# Reading a nanobody interface with ribonuclease VapC

The target, bacterial ribonuclease VapC: MFIDASALVAILCAETGYVTLADHLRSSGRPITSAFAIFETVMALSRKNGLSVEDGETEVRRFLVSAGIAIVAIADDESQAALAAHARFGKGRGHPAQLNMGDCFAYACARTHDVPLLFVGDDFPRTDIRLATV

The starting binder, a nanobody: EVQLVESGGGLVQPGGSLRLSCAASGFTLGDNDMSWVRQAPGKGLEWIGRIFFFGYVFYNPSLKSLVTISRDNSKNTLYLQMNSLRAEDTATYYCATVLLDEDGLEMEYWGQGTTVTVSS

A model of the two together, with the target as the first chain:
Amino acid sequence: MFIDASALVAILCAETGYVTLADHLRSSGRPITSAFAIFETVMALSRKNGLSVEDGETEVRRFLVSAGIAIVAIADDESQAALAAHARFGKGRGHPAQLNMGDCFAYACARTHDVPLLFVGDDFPRTDIRLATV
Amino acid sequence: EVQLVESGGGLVQPGGSLRLSCAASGFTLGDNDMSWVRQAPGKGLEWIGRIFFFGYVFYNPSLKSLVTISRDNSKNTLYLQMNSLRAEDTATYYCATVLLDEDGLEMEYWGQGTTVTVSS
Repeated sequence: MFIDASALVAILCAETGYVTLADHLRSSGRPITSAFAIFETVMALSRKNGLSVEDGETEVRRFLVSAGIAIVAIADDESQAALAAHARFGKGRGHPAQLNMGDCFAYACARTHDVPLLFVGDDFPRTDIRLATV
Repeated sequence: EVQLVESGGGLVQPGGSLRLSCAASGFTLGDNDMSWVRQAPGKGLEWIGRIFFFGYVFYNPSLKSLVTISRDNSKNTLYLQMNSLRAEDTATYYCATVLLDEDGLEMEYWGQGTTVTVSS
């Protein structure tokens, strides 16, 4: 299961609906995330909790280790999958999903690792990605 | 059914330390995320920190150096250790959790709070 930044933020910040996300994380045998999701999560914590970038990174990495979430690489296979996702579902492409760059890389990592995506929001359900939620 | 009862509040001098307890009943504390929150007189709620079911603790960055959250799962009890207390730490301190009801909806549960007064 690939954990998107939207789910990491919701769990860390106890946003509405986070208990179900935490249950999915608990039941995952091999949860994964990416460097891009870490970056986005740190930026969100900086905005929401007033953490410096350095302190935010420290907290996110401690959370990932404690939760058993592995960090997977972003390589050229992910760049190809992210560009394909943007062409079909990206902002400004006329598709209702309107994926931003971070979303395209979350999509890409989930596809290249053949795992479902854990997320918050309306964008990913409007794509063909396999979802961890029902 | 589900109850949270805070204790250990009182009067303390500036620079002092205090340990608060939160006794939980009606659910297993160690299987759930637990929070400490405070409210100073005439102010809004301020989040202190959260202990996750897997033991990680995420603190409010402004309070991180002053507080330690821990739990004893065998006693179904959450703790807040506070050090180097200041007058601005005068507040009512609450423990809280969110549990799913039988329909899968999130329900917030709060204790009644314990009052800490930091004064000379």

The site is largely helical, centered on target residues I11 to R26 and E59 to A67. The binder's CDR2 covers hydrophobic target residues I11, L12 and F63, CDR1 reaches target R26, and CDR3 lies along target G17 to V19. Numbering is sequential along each chain and follows no antibody scheme.

All structures and binding effects here are computed, not measured. Each variant is compared with its parent, the best design so far.

## 1. Y56→F

Which is predicted to bind more strongly, the Y56→F variant or its parent?

Neither; they look equivalent, and the parent stays. In CDR2, Y56 hydrogen-bonds to the side chain and backbone of target E59. Phenylalanine loses both bonds but still rests against target R62, F63 and S66, while binder R50 gains a hydrogen bond to the target's I11 backbone. The hydroxyl seems dispensable.

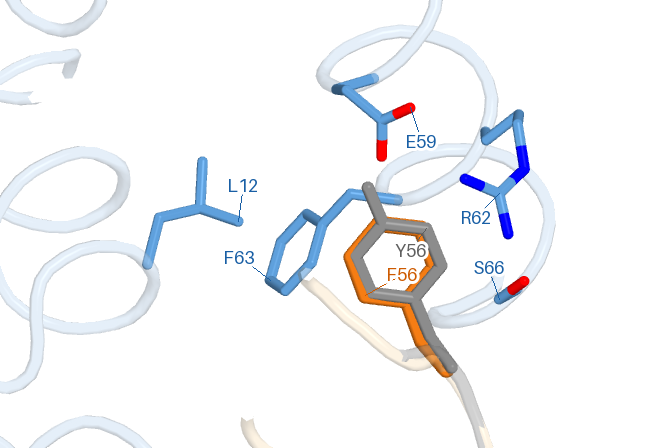
Y56→F, with the old side chain gray, the new one orange, and target residues including E59, R62 and F63 blue. Throughout, dashed lines are the polar contacts of just the one model drawn; the text counts only contacts that most of the models share.

## 2. F53→W

Is the binder with F53→W weaker or stronger?

Stronger, by prediction, and it becomes the parent. F53 in CDR2 touches only target R26, whereas tryptophan also reaches A22 and L25. The larger ring probably buries more of this helix's nonpolar surface.

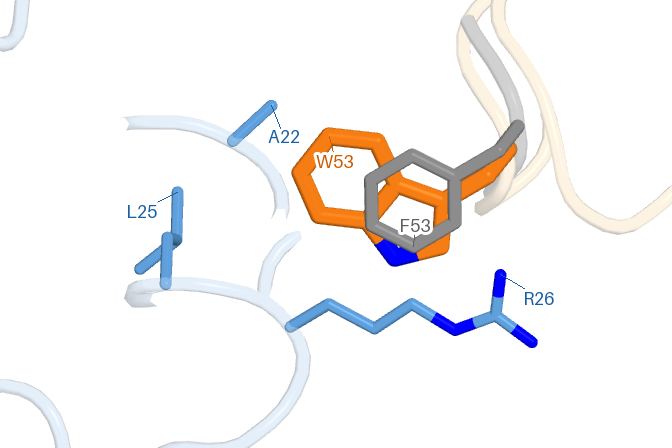
F53→W beside target A22, L25 and R26.

## 3. Y56→M

Does Y56→M reduce affinity for the target?

Yes, predicted affinity falls, so Y56 stays. Methionine keeps the contacts with target R62 and F63 but loses the hydrogen bonds to E59. Since phenylalanine gives those up harmlessly, the missing ring may be what matters in this parent.

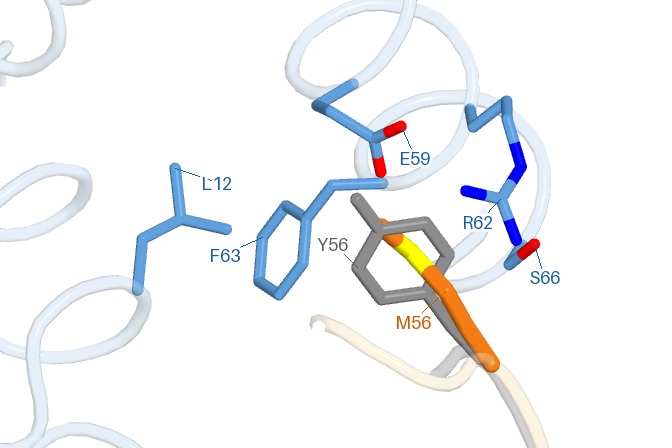
Y56→M beside target E59, R62 and F63.

## 4. G30→S, N32→Y, W53→F and F58→L

How do G30→S, N32→Y, W53→F and F58→L together affect the binder?

The variant is predicted to fall far short of the parent and is dropped. In the parent, CDR1 residues G30 and N32 make no consistent contact, W53 lies on target A22, L25 and R26, and F58 in CDR2 meets target L12, N49, L51 and E59. The variant cannot be placed reliably, so its contacts are unknown. Giving up tryptophan may contribute, but no mutation is isolated.

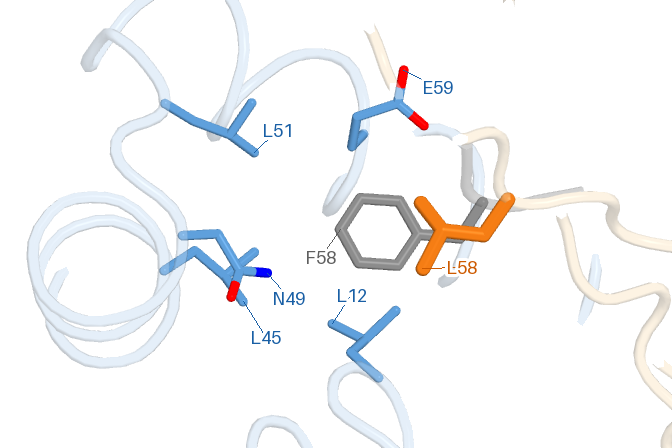
F58→L, one of the mutations, beside target L12, N49, L51 and E59.

## 5. F52→L

Might the F52→L variant bind more poorly?

Yes, much poorer binding is expected, and F52 is retained. This CDR2 ring sits on the target's hydrophobic patch of I11, L12 and F63. With leucine, no dependable binding arrangement emerges. Leucine is also nonpolar, so the patch probably needs the ring's size or flat shape.

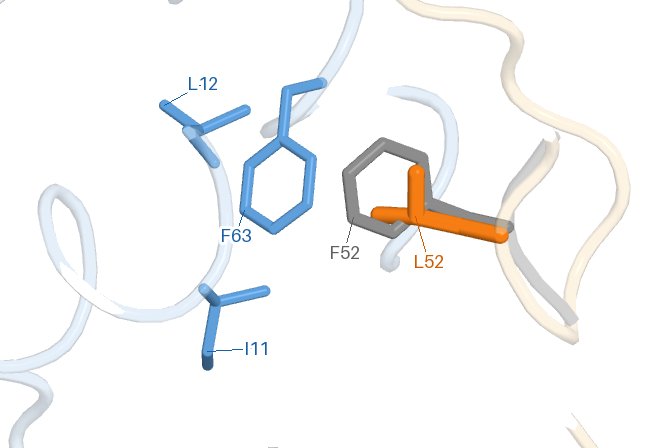
F52→L beside target I11, L12 and F63.

## 6. F52→L, Y56→N, L100→K and E106→D

Which ranks higher, the parent or the variant with F52→L, Y56→N, L100→K and E106→D?

The parent is predicted to bind far more strongly, and it stays. Besides replacing two CDR2 rings that touch target F63, the variant alters CDR3, where L100 leans on target V19 and E106 hydrogen-bonds to the backbone of target G17, Y18 and V19. Lysine adds charge at a nonpolar contact, and aspartate has less reach. However, the new contacts are uncertain, and F52→L alone could explain the loss.

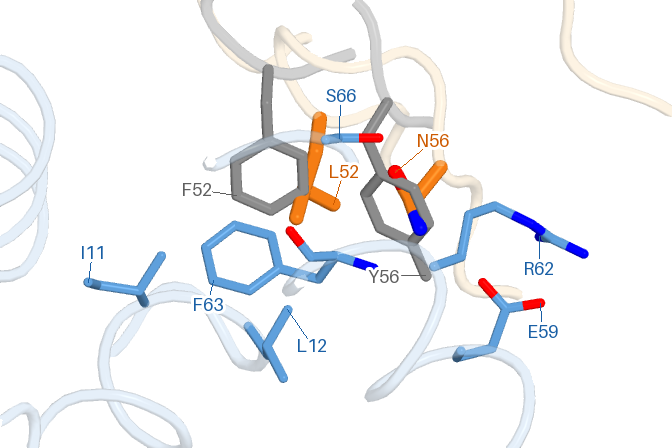
Y56→N and F52→L beside target I11, L12, E59 and F63.

## 7. F54→T

Does F54→T make the binder weaker or stronger?

Stronger in the model, and the mutation is carried forward. F54 in CDR2 touches target F63, S66 and A67. Threonine keeps the latter two contacts and adds a hydrogen bond to S66. Binder W53 now also reaches target I11 and F63, although binder D31 loses its backbone hydrogen bond with target R26, and binder F58 leaves target L12. A small polar residue may suit the serine while leaving the tryptophan more room.

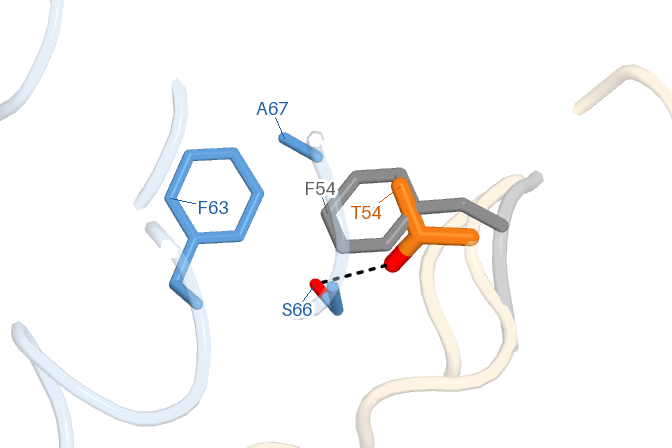
F54→T beside target F63, S66 and A67.

## 8. F58→L

Does F58→L lower the binder's affinity?

No, computed affinity seems steady, and the parent is unchanged. Leucine still touches target E59 but no longer reaches N49 or L51, and binder Y56 loses its hydrogen bond to the target's E59 backbone. These contacts apparently add little.

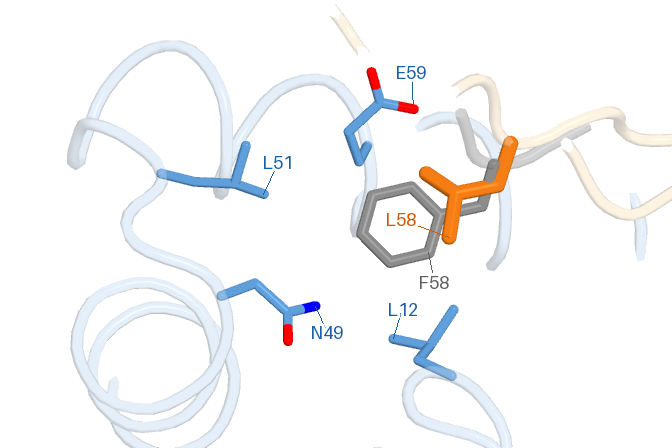
F58→L beside target N49, L51 and E59.

## 9. Y56→M

How does Y56→M fare against the parent that now carries T54?

It probably matches the parent in predicted binding and is not adopted. Methionine again loses the hydrogen bonds to target E59, while staying in contact with E59, R62 and F63. The same mutation is costly alongside binder F54, so the value of a ring here seems to depend on its neighbors.

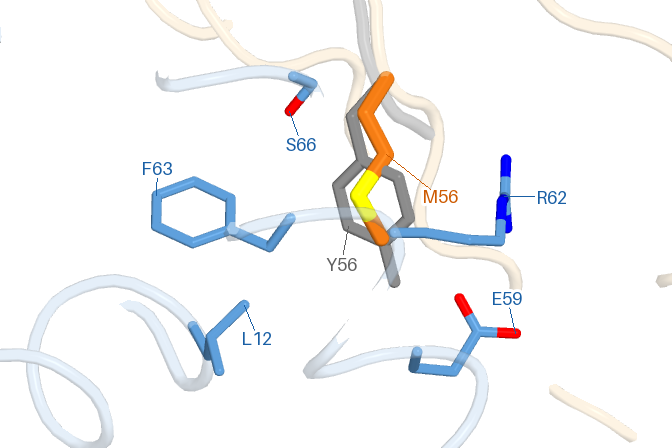
Y56→M beside target E59, R62, F63 and S66.

## 10. N32→Y, Y56→M, V57→D and F58→L

Might combining N32→Y, Y56→M, V57→D and F58→L give poorer binding?

No; better binding is expected, and all four mutations enter the parent. Binder Y32 touches target V19, where asparagine had no lasting contact. In CDR2, V57 only grazes target E59, whereas D57 forms a salt bridge and a backbone hydrogen bond with target R62. Binder D33 also gains a hydrogen bond to target Y18.

Binder M56 and L58 keep touching target E59 but shed the same side-chain contacts as before. Each is neutral alone, which hints at position 32 or 57, though no single mutation can take the credit.

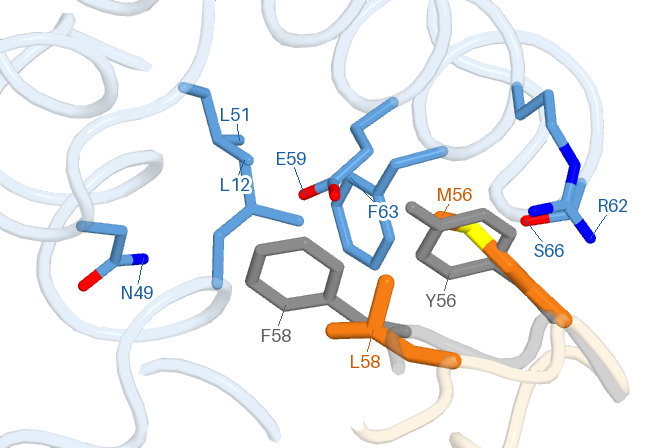
Y56→M and F58→L beside target L51, E59, R62 and F63.

## 11. L58→I

Which binds more strongly, the L58→I variant or the parent?

Their predicted binding looks equivalent, so L58 stays. Leucine rests against target E59, while isoleucine only brushes E59 and R62. Close packing here again seems unimportant.

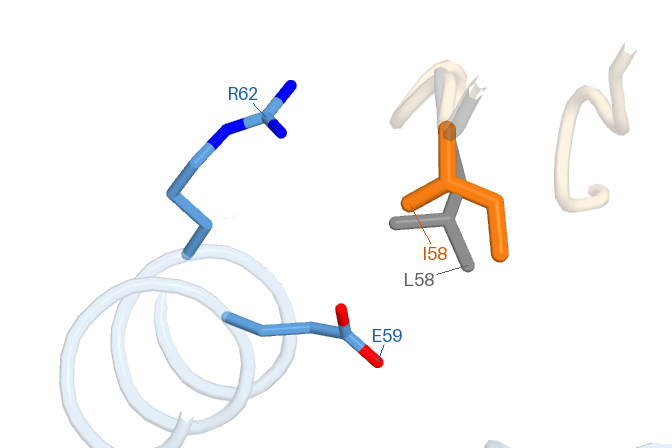
L58→I beside target E59 and R62.

## 12. D57→S

Is binding weaker or stronger with D57→S?

Neither, by prediction, and D57 remains. Serine keeps the backbone hydrogen bond with target R62 but loses the salt bridge, and the bond from binder D33 to target Y18 disappears. Neither lost interaction appears essential.

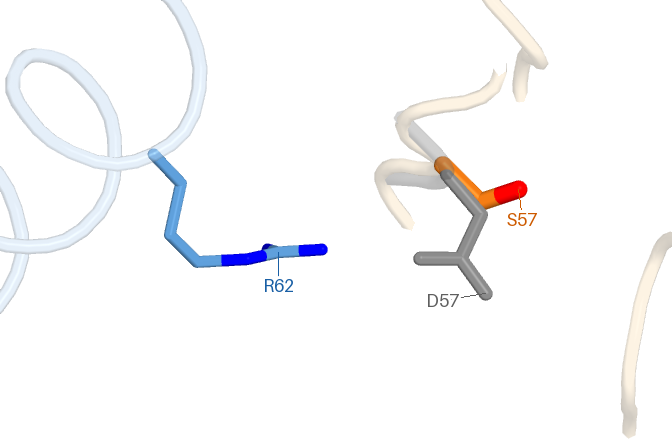
D57→S beside target R62.

## 13. D33→V, R50→L, W53→F and L58→R

Do D33→V, R50→L, W53→F and L58→R reduce affinity?

Yes, predicted affinity drops sharply, and the parent stays. In the parent, D33 in CDR1 bonds to target Y18, while R50 in CDR2 hydrogen-bonds to the backbone of target I11 and L12 and touches A14. Nonpolar side chains cannot make those bonds. The variant also shrinks the ring at 53 and puts a charge where leucine met target E59. It has no trustworthy placement, so the causes cannot be separated.

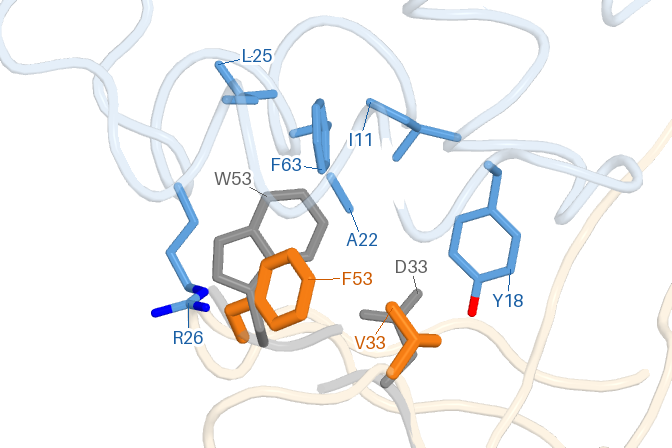
W53→F and D33→V, laid onto the earlier design's pose, beside target Y18, A22, L25 and R26.

## 14. R50→Y, W53→S, T54→K and L58→D

How does the variant with R50→Y, W53→S, T54→K and L58→D compare with the parent?

It is predicted to bind far less well and is set aside. No reliable complex emerges, so any explanation is tentative. Tyrosine may miss the backbone bonds of binder R50, and serine cannot span the surface under binder W53. Lysine is much longer than the threonine beside target S66, and aspartate could repel target E59.

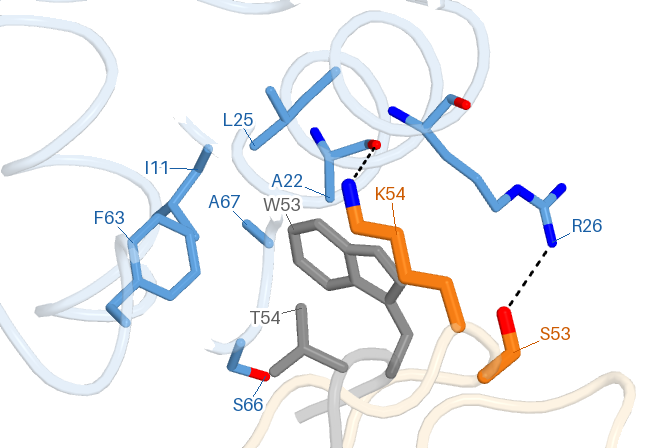
W53→S and T54→K beside target A22, L25, F63 and S66.

## 15. T54→I

Might the T54→I variant be expected to bind more poorly?

Yes, far poorer binding is predicted, and T54 stays. Isoleucine keeps touching target S66 and A67 and adds F63, but loses the hydrogen bond to S66. The bond from binder D33 to target Y18 also goes. Both isoleucine and phenylalanine trail threonine, suggesting a preference for a small hydroxyl-bearing residue, though the contacts do not fully explain so large a loss.

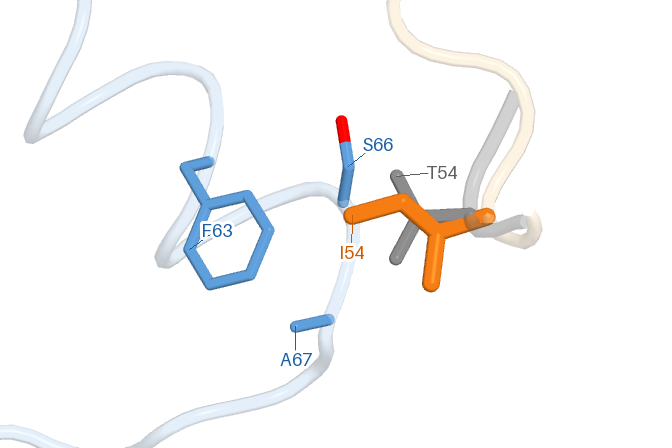
T54→I beside target F63, S66 and A67.

## What the predictions favor

The best design is variant 10, predicted to bind far better than the start. It carries N32→Y, F53→W, F54→T, Y56→M, V57→D and F58→L.

Its sequence: EVQLVESGGGLVQPGGSLRLSCAASGFTLGDYDMSWVRQAPGKGLEWIGRIFWTGMDLYNPSLKSLVTISRDNSKNTLYLQMNSLRAEDTATYYCATVLLDEDGLEMEYWGQGTTVTVSS

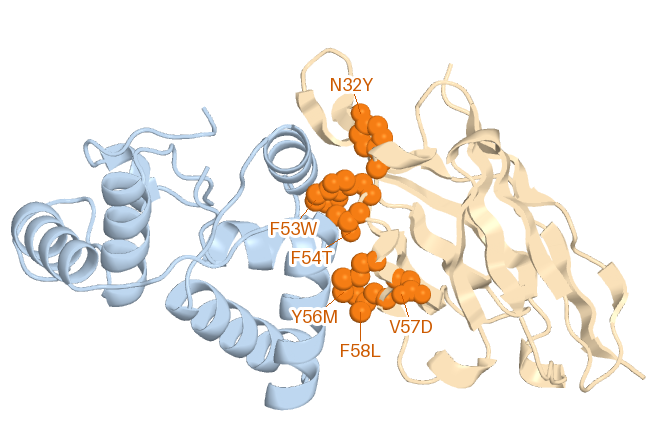
The final complex, with the target pale blue, the binder pale orange, and side chains that differ from the start as orange spheres.

The predictions favor a CDR2 core with phenylalanine at 52 on target L12 and F63, tryptophan at 53 spanning target I11, A22, L25, R26 and F63, and a small polar threonine at 54 bonding to target S66. Binder R50 and E106 hydrogen-bond to the target backbone, while Y32, V98 and L100 cover target V19, though none of these is tested alone.

Binder positions 56 to 58 are more forgiving. Position 56 accepts an aromatic residue or, alongside T54, methionine; 57 accepts aspartate or serine; and 58 accepts phenylalanine, leucine or isoleucine. The predictions argue against smaller side chains at 52 or 53 and against a larger, nonpolar one at 54.